# A minibinder on the helical face of a Lokiarchaeota protein

The binder covered a largely helical surface of the metanogen output domain-containing protein from Candidatus Lokiarchaeota archaeon, where aliphatic and aromatic side chains lay among lysines and arginines. Both the structures and the changes in binding described here were computed, and none was tested by experiment.

Target sequence: MKKNKRVKQLKFIASIFNLALNEIQDTLGFETLTMIFRRVGEASGLSIAEKFKGRYTTIKDFGNALIRYVINPIIGDGKSQLIEEGDKIIFKLDACPYKKAGGFPIQDMSFFCHYTEGMIDTAIKTAFPDLNYQTNPAKLIANGCEHCKFVISKQI

Starting binder, 68 residues: DDDDDDDKLIIFFFFQLLQIIYEYGKLRGESNKSIKKILDKLVKIVAKEFGDDDDETKKLESLVDIVV

Backbone model:
């Protein structure tokens, strides 16, 4: 059984992660650290849109692919779903990888959500540039909610 | 008791760590070559901690070229 070995390995990675976060915050400030997390999310979103290029013609199909091939492999099978609500599309995430790992020294855990928002927003904007969609966080586990909701809506 | 979930979290957080360090280095004016050297050292430190016979170690080593 590898469970204890993987937990120790995850804690080791988290300890290095925490040192990096503290160093960046101490040298450049929290606002810059937040911008870095957003940029990291955006870079991931660009990569995803390139891998999915030409495979999905609707935002619904693209969003279901994002859930199946990107989000659920990280947070667990069946732990996220796409919900349609009027003209909006919602990414509903029932788990948070940062909460699952734990041990981060960041007091405001919503800081980490800039990655996820950036990833979803950039992937959709890159794949559907003419449709003017915007991604907004409506609910966050980091704020005490039971799930995260990222709402995809068309800008006028 | 799902070891696959822990494996995927390790890869997710390590890849994200590499990306964060890359962006930090760029903001400080470091060259891609300089940043890559730092990331290669970090991978070696983590690989040593994980052990040579760990199947995750090879996955970690491959991630630097994706980031830079």
């Amino acid at each position: 059984m590898k469970k204890n070995k993987r937990v120790k390995q995850l804690k080791f990675i988290a300890s290095i992660f925490n040192l990096a976060l503290n160093e960046i915050q101490d040298t450049l400030g929290f606002e810059t650290l937040t911008m870095i997390f957003r940029r990291v999310g955006e870079a991931s979103g660009l990569s995803i849109a390139e891998k999915f290029k030409g495979r999905y013609t609707t935002i619904k199909d693209f969003g279901n692919a994002l859930i199946r091939y990107v989000i659920n492999p990280i947070i667990g099978d069946g732990k996220s779903q796409l919900i349609e609500e009027g003209d909006k599309i919602i990414f509903k995430l029932d788990a948070c990888p940062y909460k699952k790992a734990g041990g981060f020294p960041i007091q405001d855990m919503s800081f980490f959500c800039h990655y996820t928002e950036g990833m979803i927003d950039t992937a959709i904007k890159t794949a559907f540039p003419d449709l003017n969609y915007q991604t907004n966080p409506a609910k966050l586990i980091a704020n005490g909610c039971e799930h995260c909701k990222f709402v995809i809506s068309k800008q006028i | 008791d799902d070891d696959d979930d822990d494996d995927k979290l390790i890869i997710f957080f390590f890849f994200q760590l590499l990306q964060i360090i890359y962006e930090y280095g760029k903001l400080r004016g470091e060259s891609n070559k300089s940043i890559k050297k730092i990331l290669d050292k970090l991978v070696k430190i983590v690989a040593k901690e994980f052990g040579d016979d760990d199947d995750e170690t090879k996955k970690l080593e491959s991630l630097v070229d994706i980031v830079v």

The binder laid its first helix along this surface. Near the start of that helix, aspartates met target K3, R6 and K100. Further along, binder L9, F12, F13, Q16, L17 and I20 faced a patch that included target L10, F17, F37, P97 and Y98. The second and third helices added contacts along the target's first helix. Each trial applied edits to the baseline, the best binder up to that point.

## Trial 1: I10→V, F12→M

Where I10→V and F12→M were made, predicted affinity slipped. Binder F12 had rested against target I74, P97, Y98 and Y115, whereas methionine reached neither tyrosine. Valine at 10 kept target Q9 and L10 but lost R6. Both edits reduced contact, so either could have been responsible, and neither was kept.

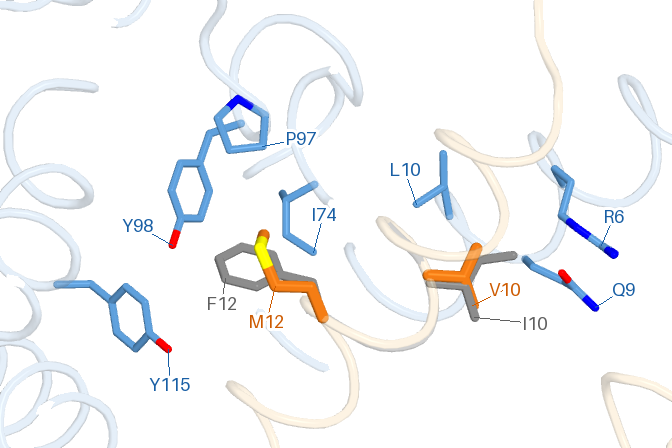
F12→M and I10→V near target R6, Y98 and Y115, with old side chains in gray, new ones in orange and target residues in blue. These views use one predicted model apiece and draw its polar contacts as dashes; the text goes by what most predictions agree on, which may be fewer bonds.

## Trial 2: D1→Q, L42→E

D1→Q with L42→E rendered the binder neither more nor less potent in the prediction. Binder position 1 had no stable contact in either form. Glutamate at 42 only grazed target I16, against which leucine had packed, suggesting that this second-helix contact was dispensable. The baseline stayed.

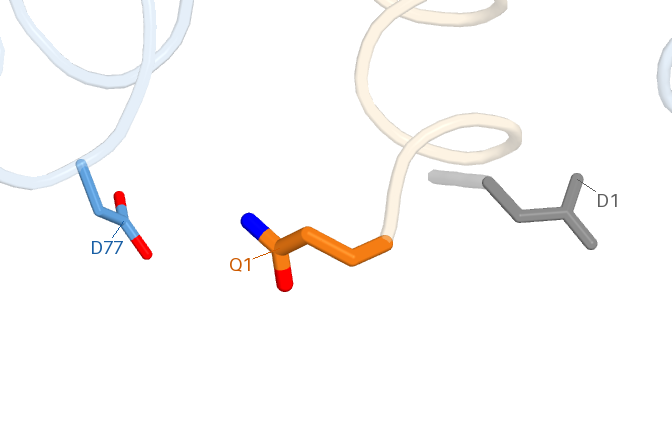
D1→Q with target D77, the old binder overlaid on the new pose.

## Trial 3: Q16→W, D55→E

Under Q16→W and D55→E, computed affinity went down. Binder Q16 had touched target F17, F37 and Y98, donating or accepting a hydrogen bond at the tyrosine. Tryptophan kept F17 and reached target F112 and Y115, but gave up F37 and Y98. Since binder position 55 made no lasting contact, a poorly fitting indole was the likelier cause. The edits were dropped.

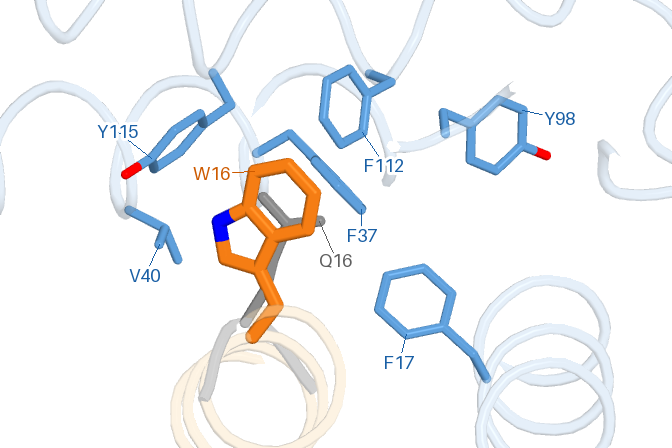
Q16→W among target F17, F37, Y98, F112 and Y115.

## Trial 4: F13→Y, I45→H

Judged against the baseline, the variant with F13→Y and I45→H had a predicted hold neither firmer nor looser. Tyrosine retained most of binder F13's partners, exchanged target F17 for I13, and formed a hydrogen bond to the backbone of target P97. Binder position 45 remained marginal. The site apparently accommodated a hydroxyl on the ring, but the baseline was unchanged.

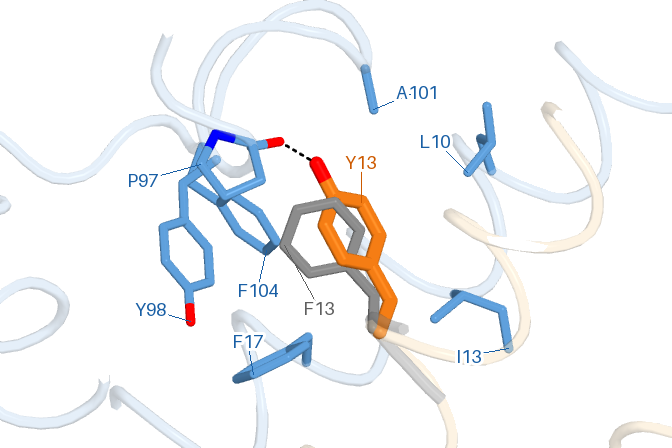
F13→Y among target L10, I13, F17, P97 and F104.

## Trial 5: L9→I, F13→S, E23→Q, I45→Y

Predicted binding with L9→I, F13→S, E23→Q and I45→Y worsened sharply, and the set was discarded. The variant could not be placed reliably on the target. Serine removed the ring that had joined binder position 13 to target L10, F17, P97 and their neighbors, a plausible cause that could not be separated from the other edits.

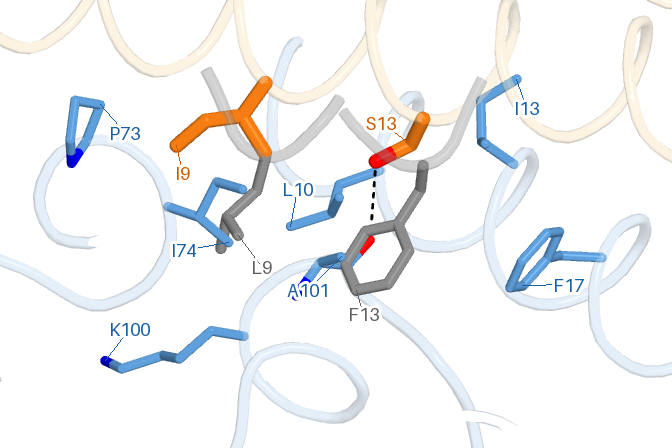
F13→S and L9→I near target L10, F17 and K100.

## Trial 6: L9→W, F13→L, I20→F, L42→W

Where L9→W, F13→L, I20→F and L42→W were combined, modeled affinity fell steeply. No dependable pose emerged. Three aliphatic side chains had become bulky aromatics, including binder I20 against target F17 and F37, while binder position 13 lost its ring. The shapes may no longer have matched, and the baseline stood.

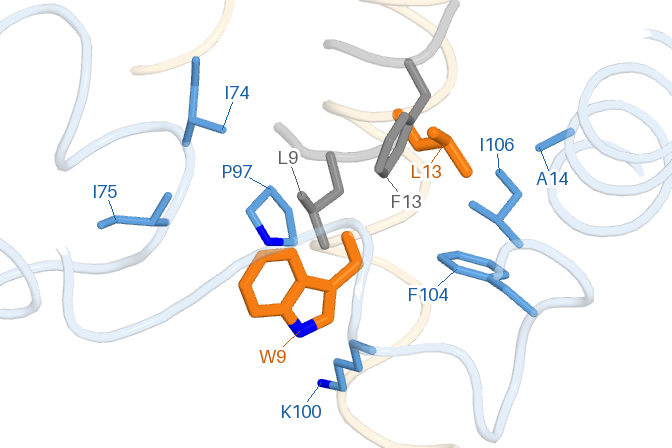
F13→L and L9→W near target I74, P97 and F104.

## Trial 7: K8→H, F12→R

K8→H with F12→R rendered the binder far less potent in the prediction, and left its position uncertain. Binder K8 had touched only target P73, while binder F12 had sat among isoleucine, proline and tyrosine side chains. Burying arginine's charge there would probably be costly. Neither edit was retained.

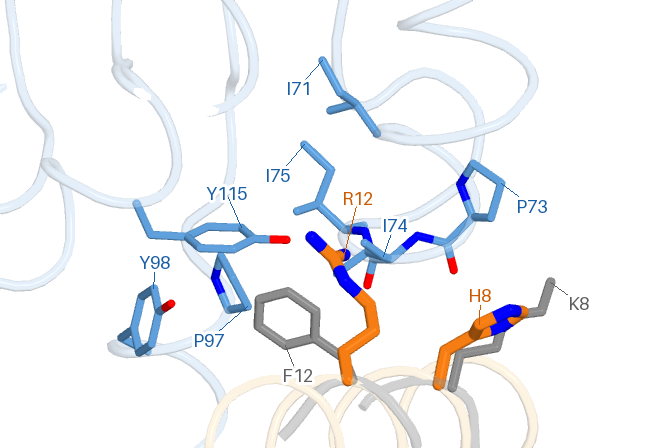
F12→R and K8→H near target P73, I74 and Y115, the variant overlaid on the earlier pose.

## Trial 8: L9→D, L17→A

Under L9→D and L17→A, expected affinity went down heavily, and no trustworthy pose was found. Binder L9 had covered target L10, P97 and K100, and binder L17 had covered target I16 and F17. A carboxylate and a methyl group could presumably replace little of that nonpolar surface, even with a target lysine nearby. Both leucines stayed.

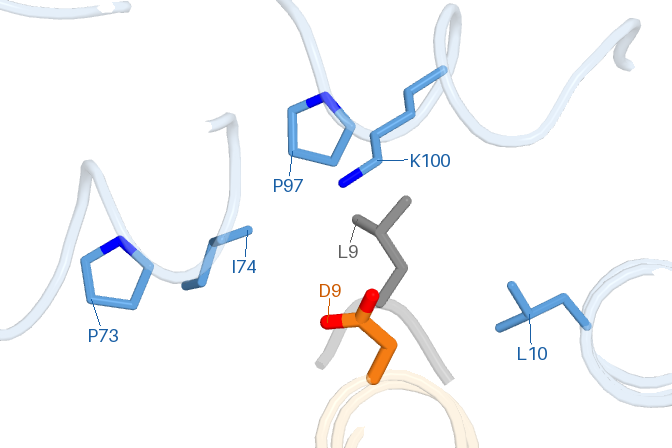
L9→D near target L10, P97 and K100.

## Trial 9: D6→L, I10→F, L17→R, I20→H

Judged against the baseline, the D6→L, I10→F, L17→R and I20→H variant had a much looser predicted hold, and was set aside. Its placement was unresolved. The edits removed binder D6's salt bridge to target K3, enlarged position 10, and put polar groups at both 17 and 20, which had faced target F17. Any of these could have contributed.

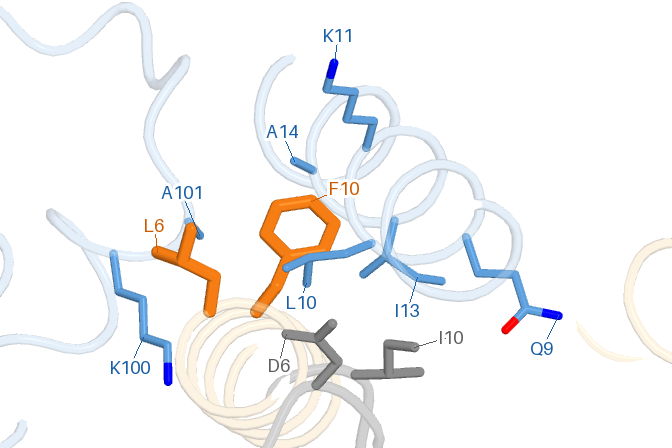
I10→F and D6→L near target Q9, L10 and K100, the variant overlaid on the earlier pose.

## Trial 10: I10→Y, F13→R

Computed binding with I10→Y and F13→R worsened greatly. Tyrosine kept binder I10's partners and added target I13. Arginine at 13 formed a hydrogen bond to the backbone of target P97 but lost the packing against F17, P97, Y98 and A101. That bond, also seen with tyrosine at 13, seemed a poor substitute for an aromatic ring. The pair was rejected.

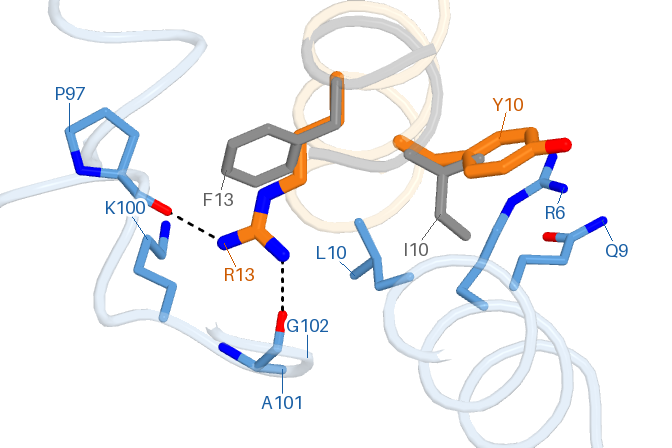
F13→R and I10→Y near target R6, L10, P97 and A101.

## Trial 11: D1→E, D3→E, D55→N, E56→Q

Where D1→E, D3→E, D55→N and E56→Q were made, predicted affinity was preserved. Binder E1 gained a backbone hydrogen bond with target K3, and binder N55 a hydrogen bond with target R6, while position 56 drew away from that arginine. Such peripheral bonds compete with water, which may explain their small net effect. The baseline remained.

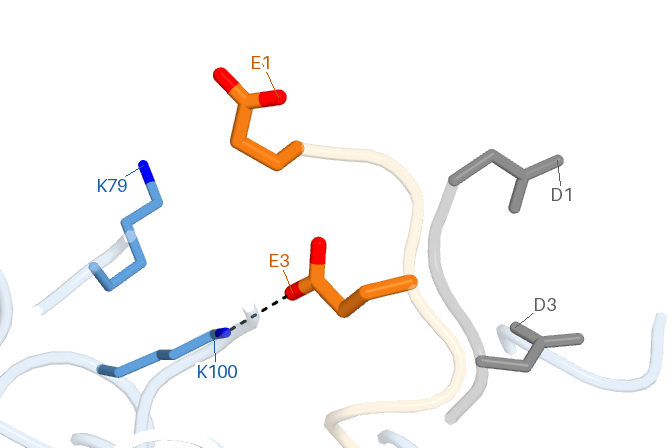
D3→E and D1→E with target K79 and K100, the old binder overlaid on the new pose.

## Trial 12: D3→M, L17→T, L27→D, F50→S

D3→M, L17→T, L27→D and F50→S rendered the binder much less potent in the model. Binder D27 traded packing on target M35 and I36 for a salt bridge with R39. Threonine at 17 lost target I16, serine at 50 lost target I13, and methionine at 3 found no partner. New polar contacts apparently failed to repay the lost nonpolar ones, and nothing was carried forward.

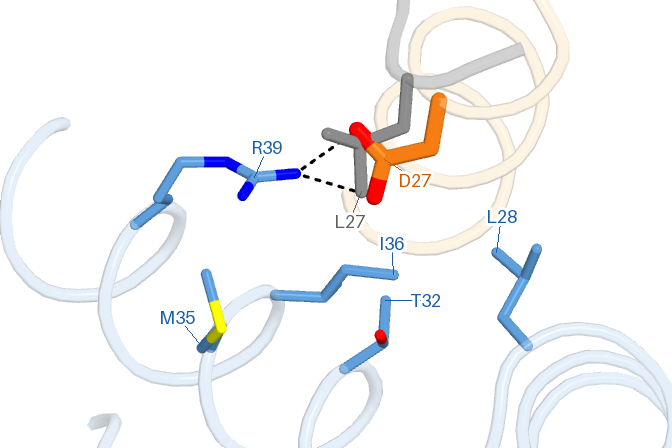
L27→D near target M35, I36 and R39.

## Trial 13: L9→V, F13→W, E49→N, F50→I

Under L9→V, F13→W, E49→N and F50→I, modeled affinity held steady. Binder W13 spread onto target I13, A14 and G103 and hydrogen-bonded to the P97 backbone, while the shorter valine at 9 lost target P97. Binder positions 49 and 50 stayed on the target's first helix. Gains and losses may have canceled, leaving the baseline in place.

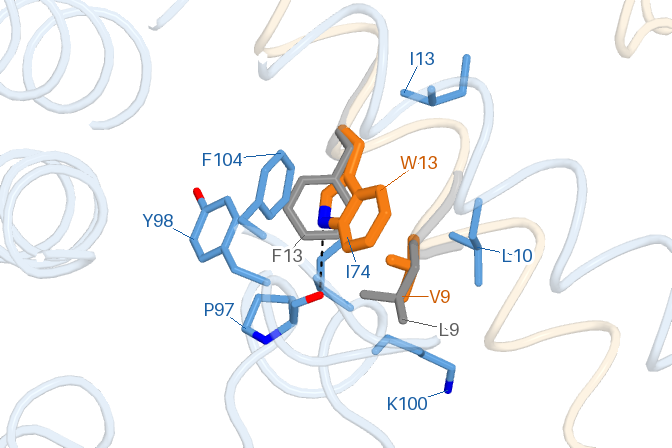
F13→W and L9→V among target L10, I13, P97, Y98 and F104.

## Trial 14: D7→K, L17→M, I20→V, I21→V

Judged against the baseline, the D7→K, L17→M, I20→V and I21→V variant had a firmer predicted hold, and it became the new baseline. Binder M17 kept target I16 and F17, V20 added target I36 to F17 and F37, and V21 just brushed target A20. Lysine at 7 replaced a salt bridge to target R6 with a nearby like charge, although binder D3 now paired with that arginine. A better nonpolar fit was possible, but the contacts did not clearly explain the gain.

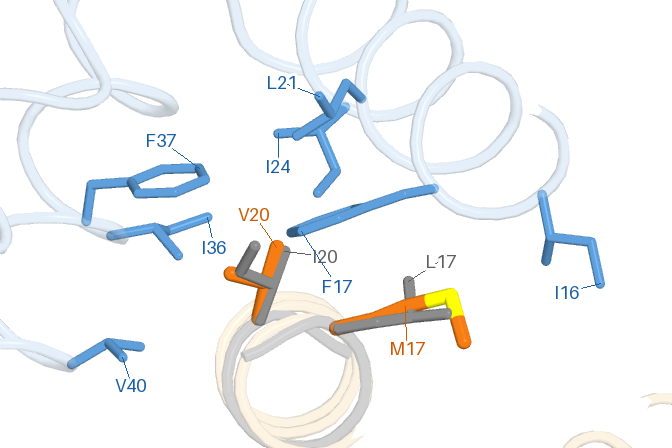
I20→V and L17→M near target I16, F17, I36 and F37.

## Trial 15: K8→Q, L42→M

Predicted binding with K8→Q and L42→M held. Before and after, binder position 8 only skimmed target P73 and I74, and position 42 only skimmed target I16. Both seemed too peripheral for these edits to matter, and neither was adopted.

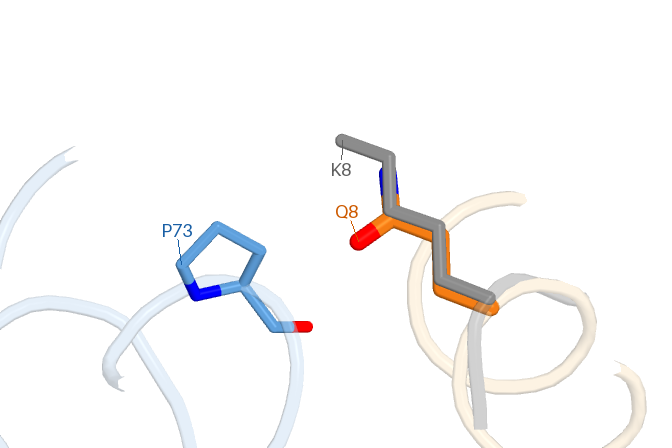
K8→Q beside target P73.

## Trial 16: K8→R, L9→R

Where K8→R and L9→R were made, computed affinity dropped sharply and the pose became unreliable. The first edit conserved charge at a marginal position. The second put a positive charge where binder L9 had packed against target L10 and the likewise positive K100, making it the stronger suspect. The baseline was kept.

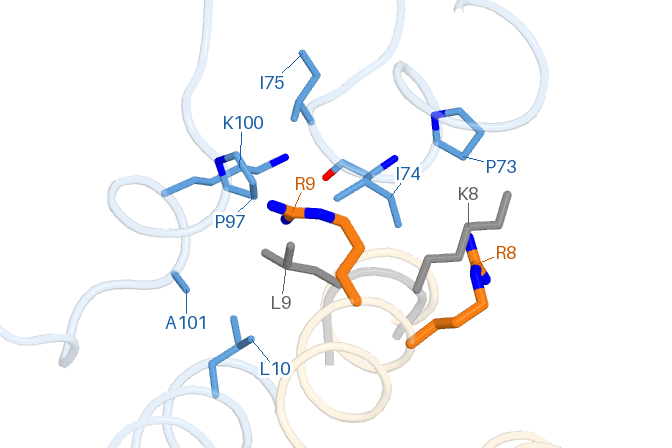
L9→R and K8→R near target L10, P73 and K100, the variant overlaid on the earlier pose.

## Trial 17: Q16→L, F50→L

Q16→L with F50→L rendered the binder more potent in the prediction, and both edits entered the baseline. Binder L16 gave up glutamine's contact and hydrogen bond with target Y98, but reached F112 and Y115 while keeping F17 and, unlike tryptophan, F37. A medium-sized hydrocarbon appeared to suit this aromatic pocket. Binder L50 lost target I13 but gained a backbone hydrogen bond with Q9, and may have shared the credit.

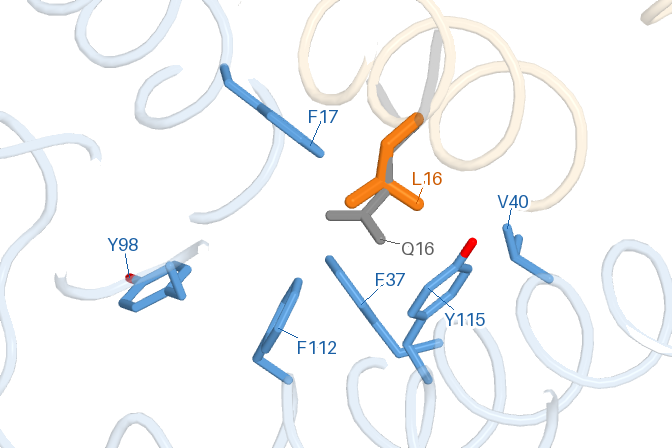
Q16→L among target F17, F37, Y98, F112 and Y115.

## Trial 18: D1→N, F13→L, D52→Y, T57→I

Under D1→N, F13→L, D52→Y and T57→I, expected affinity went down. Leucine at 13 made only glancing contacts in the site that phenylalanine had filled, and tyrosine at 52 lost aspartate's salt bridges to target K5 and R6. Binder positions 1 and 57 stayed clear of the target. Either loss could have mattered, and the edits were not kept.

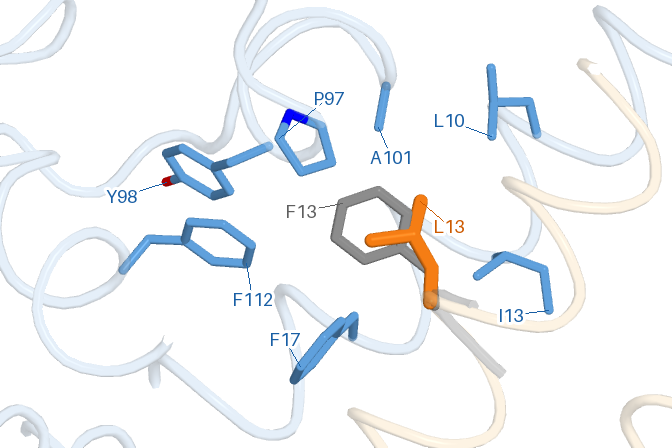
F13→L among target I13, F17, P97, Y98 and A101.

## The final design and the target's preferences

The best design came from trial 17 and carried D7→K, Q16→L, L17→M, I20→V, I21→V and F50→L. Its modeled interface was confident, and it was predicted to bind far better than the starting binder.

Final binder: DDDDDDKKLIIFFFFLMLQVVYEYGKLRGESNKSIKKILDKLVKIVAKELGDDDDETKKLESLVDIVV

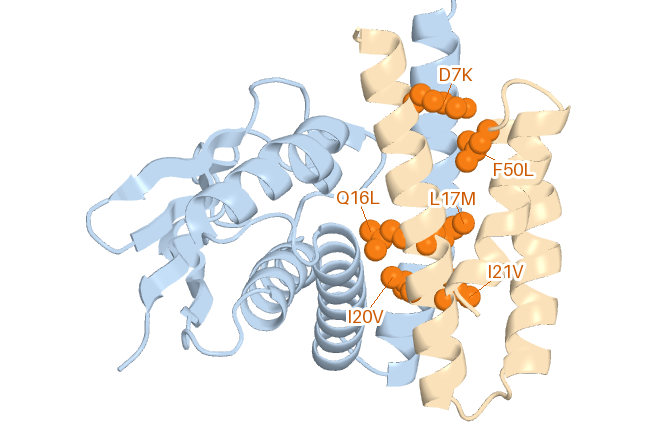
The whole final complex, with the target in pale blue, the binder in pale orange and side chains changed from the start as orange spheres.

Because edits always came in groups, the preferences at individual positions were inferences. The predictions favored a continuous nonpolar face on the binder's first helix, carried by positions 9, 12, 13, 16, 17 and 20. Position 13 appeared to need an aromatic ring near target P97, Y98 and F104: tyrosine and tryptophan were tolerated, whereas serine, leucine and arginine occurred only in poorer variants. Phenylalanine was preferred at 12, against target I74, P97 and Y115.

Around those rings, the predictions favored aliphatic side chains of modest size: leucine or valine at 9, leucine at 16, methionine or leucine at 17, and valine or isoleucine at 20. The last three converged on target F17. Further out, the best design kept binder I10 against target L10, L27 against target M35 and I36, and leucine at 50 against target Q9.

The changes to avoid were charges within the nonpolar face, very small side chains at 13 or 17, and bulky rings at 9, 10, 16 or 20. Binder positions 1, 8 and 42 accepted some substitutions, and acidic residues suited the target's basic rim, but extra hydrogen bonds and salt bridges were not predicted to make up for lost packing.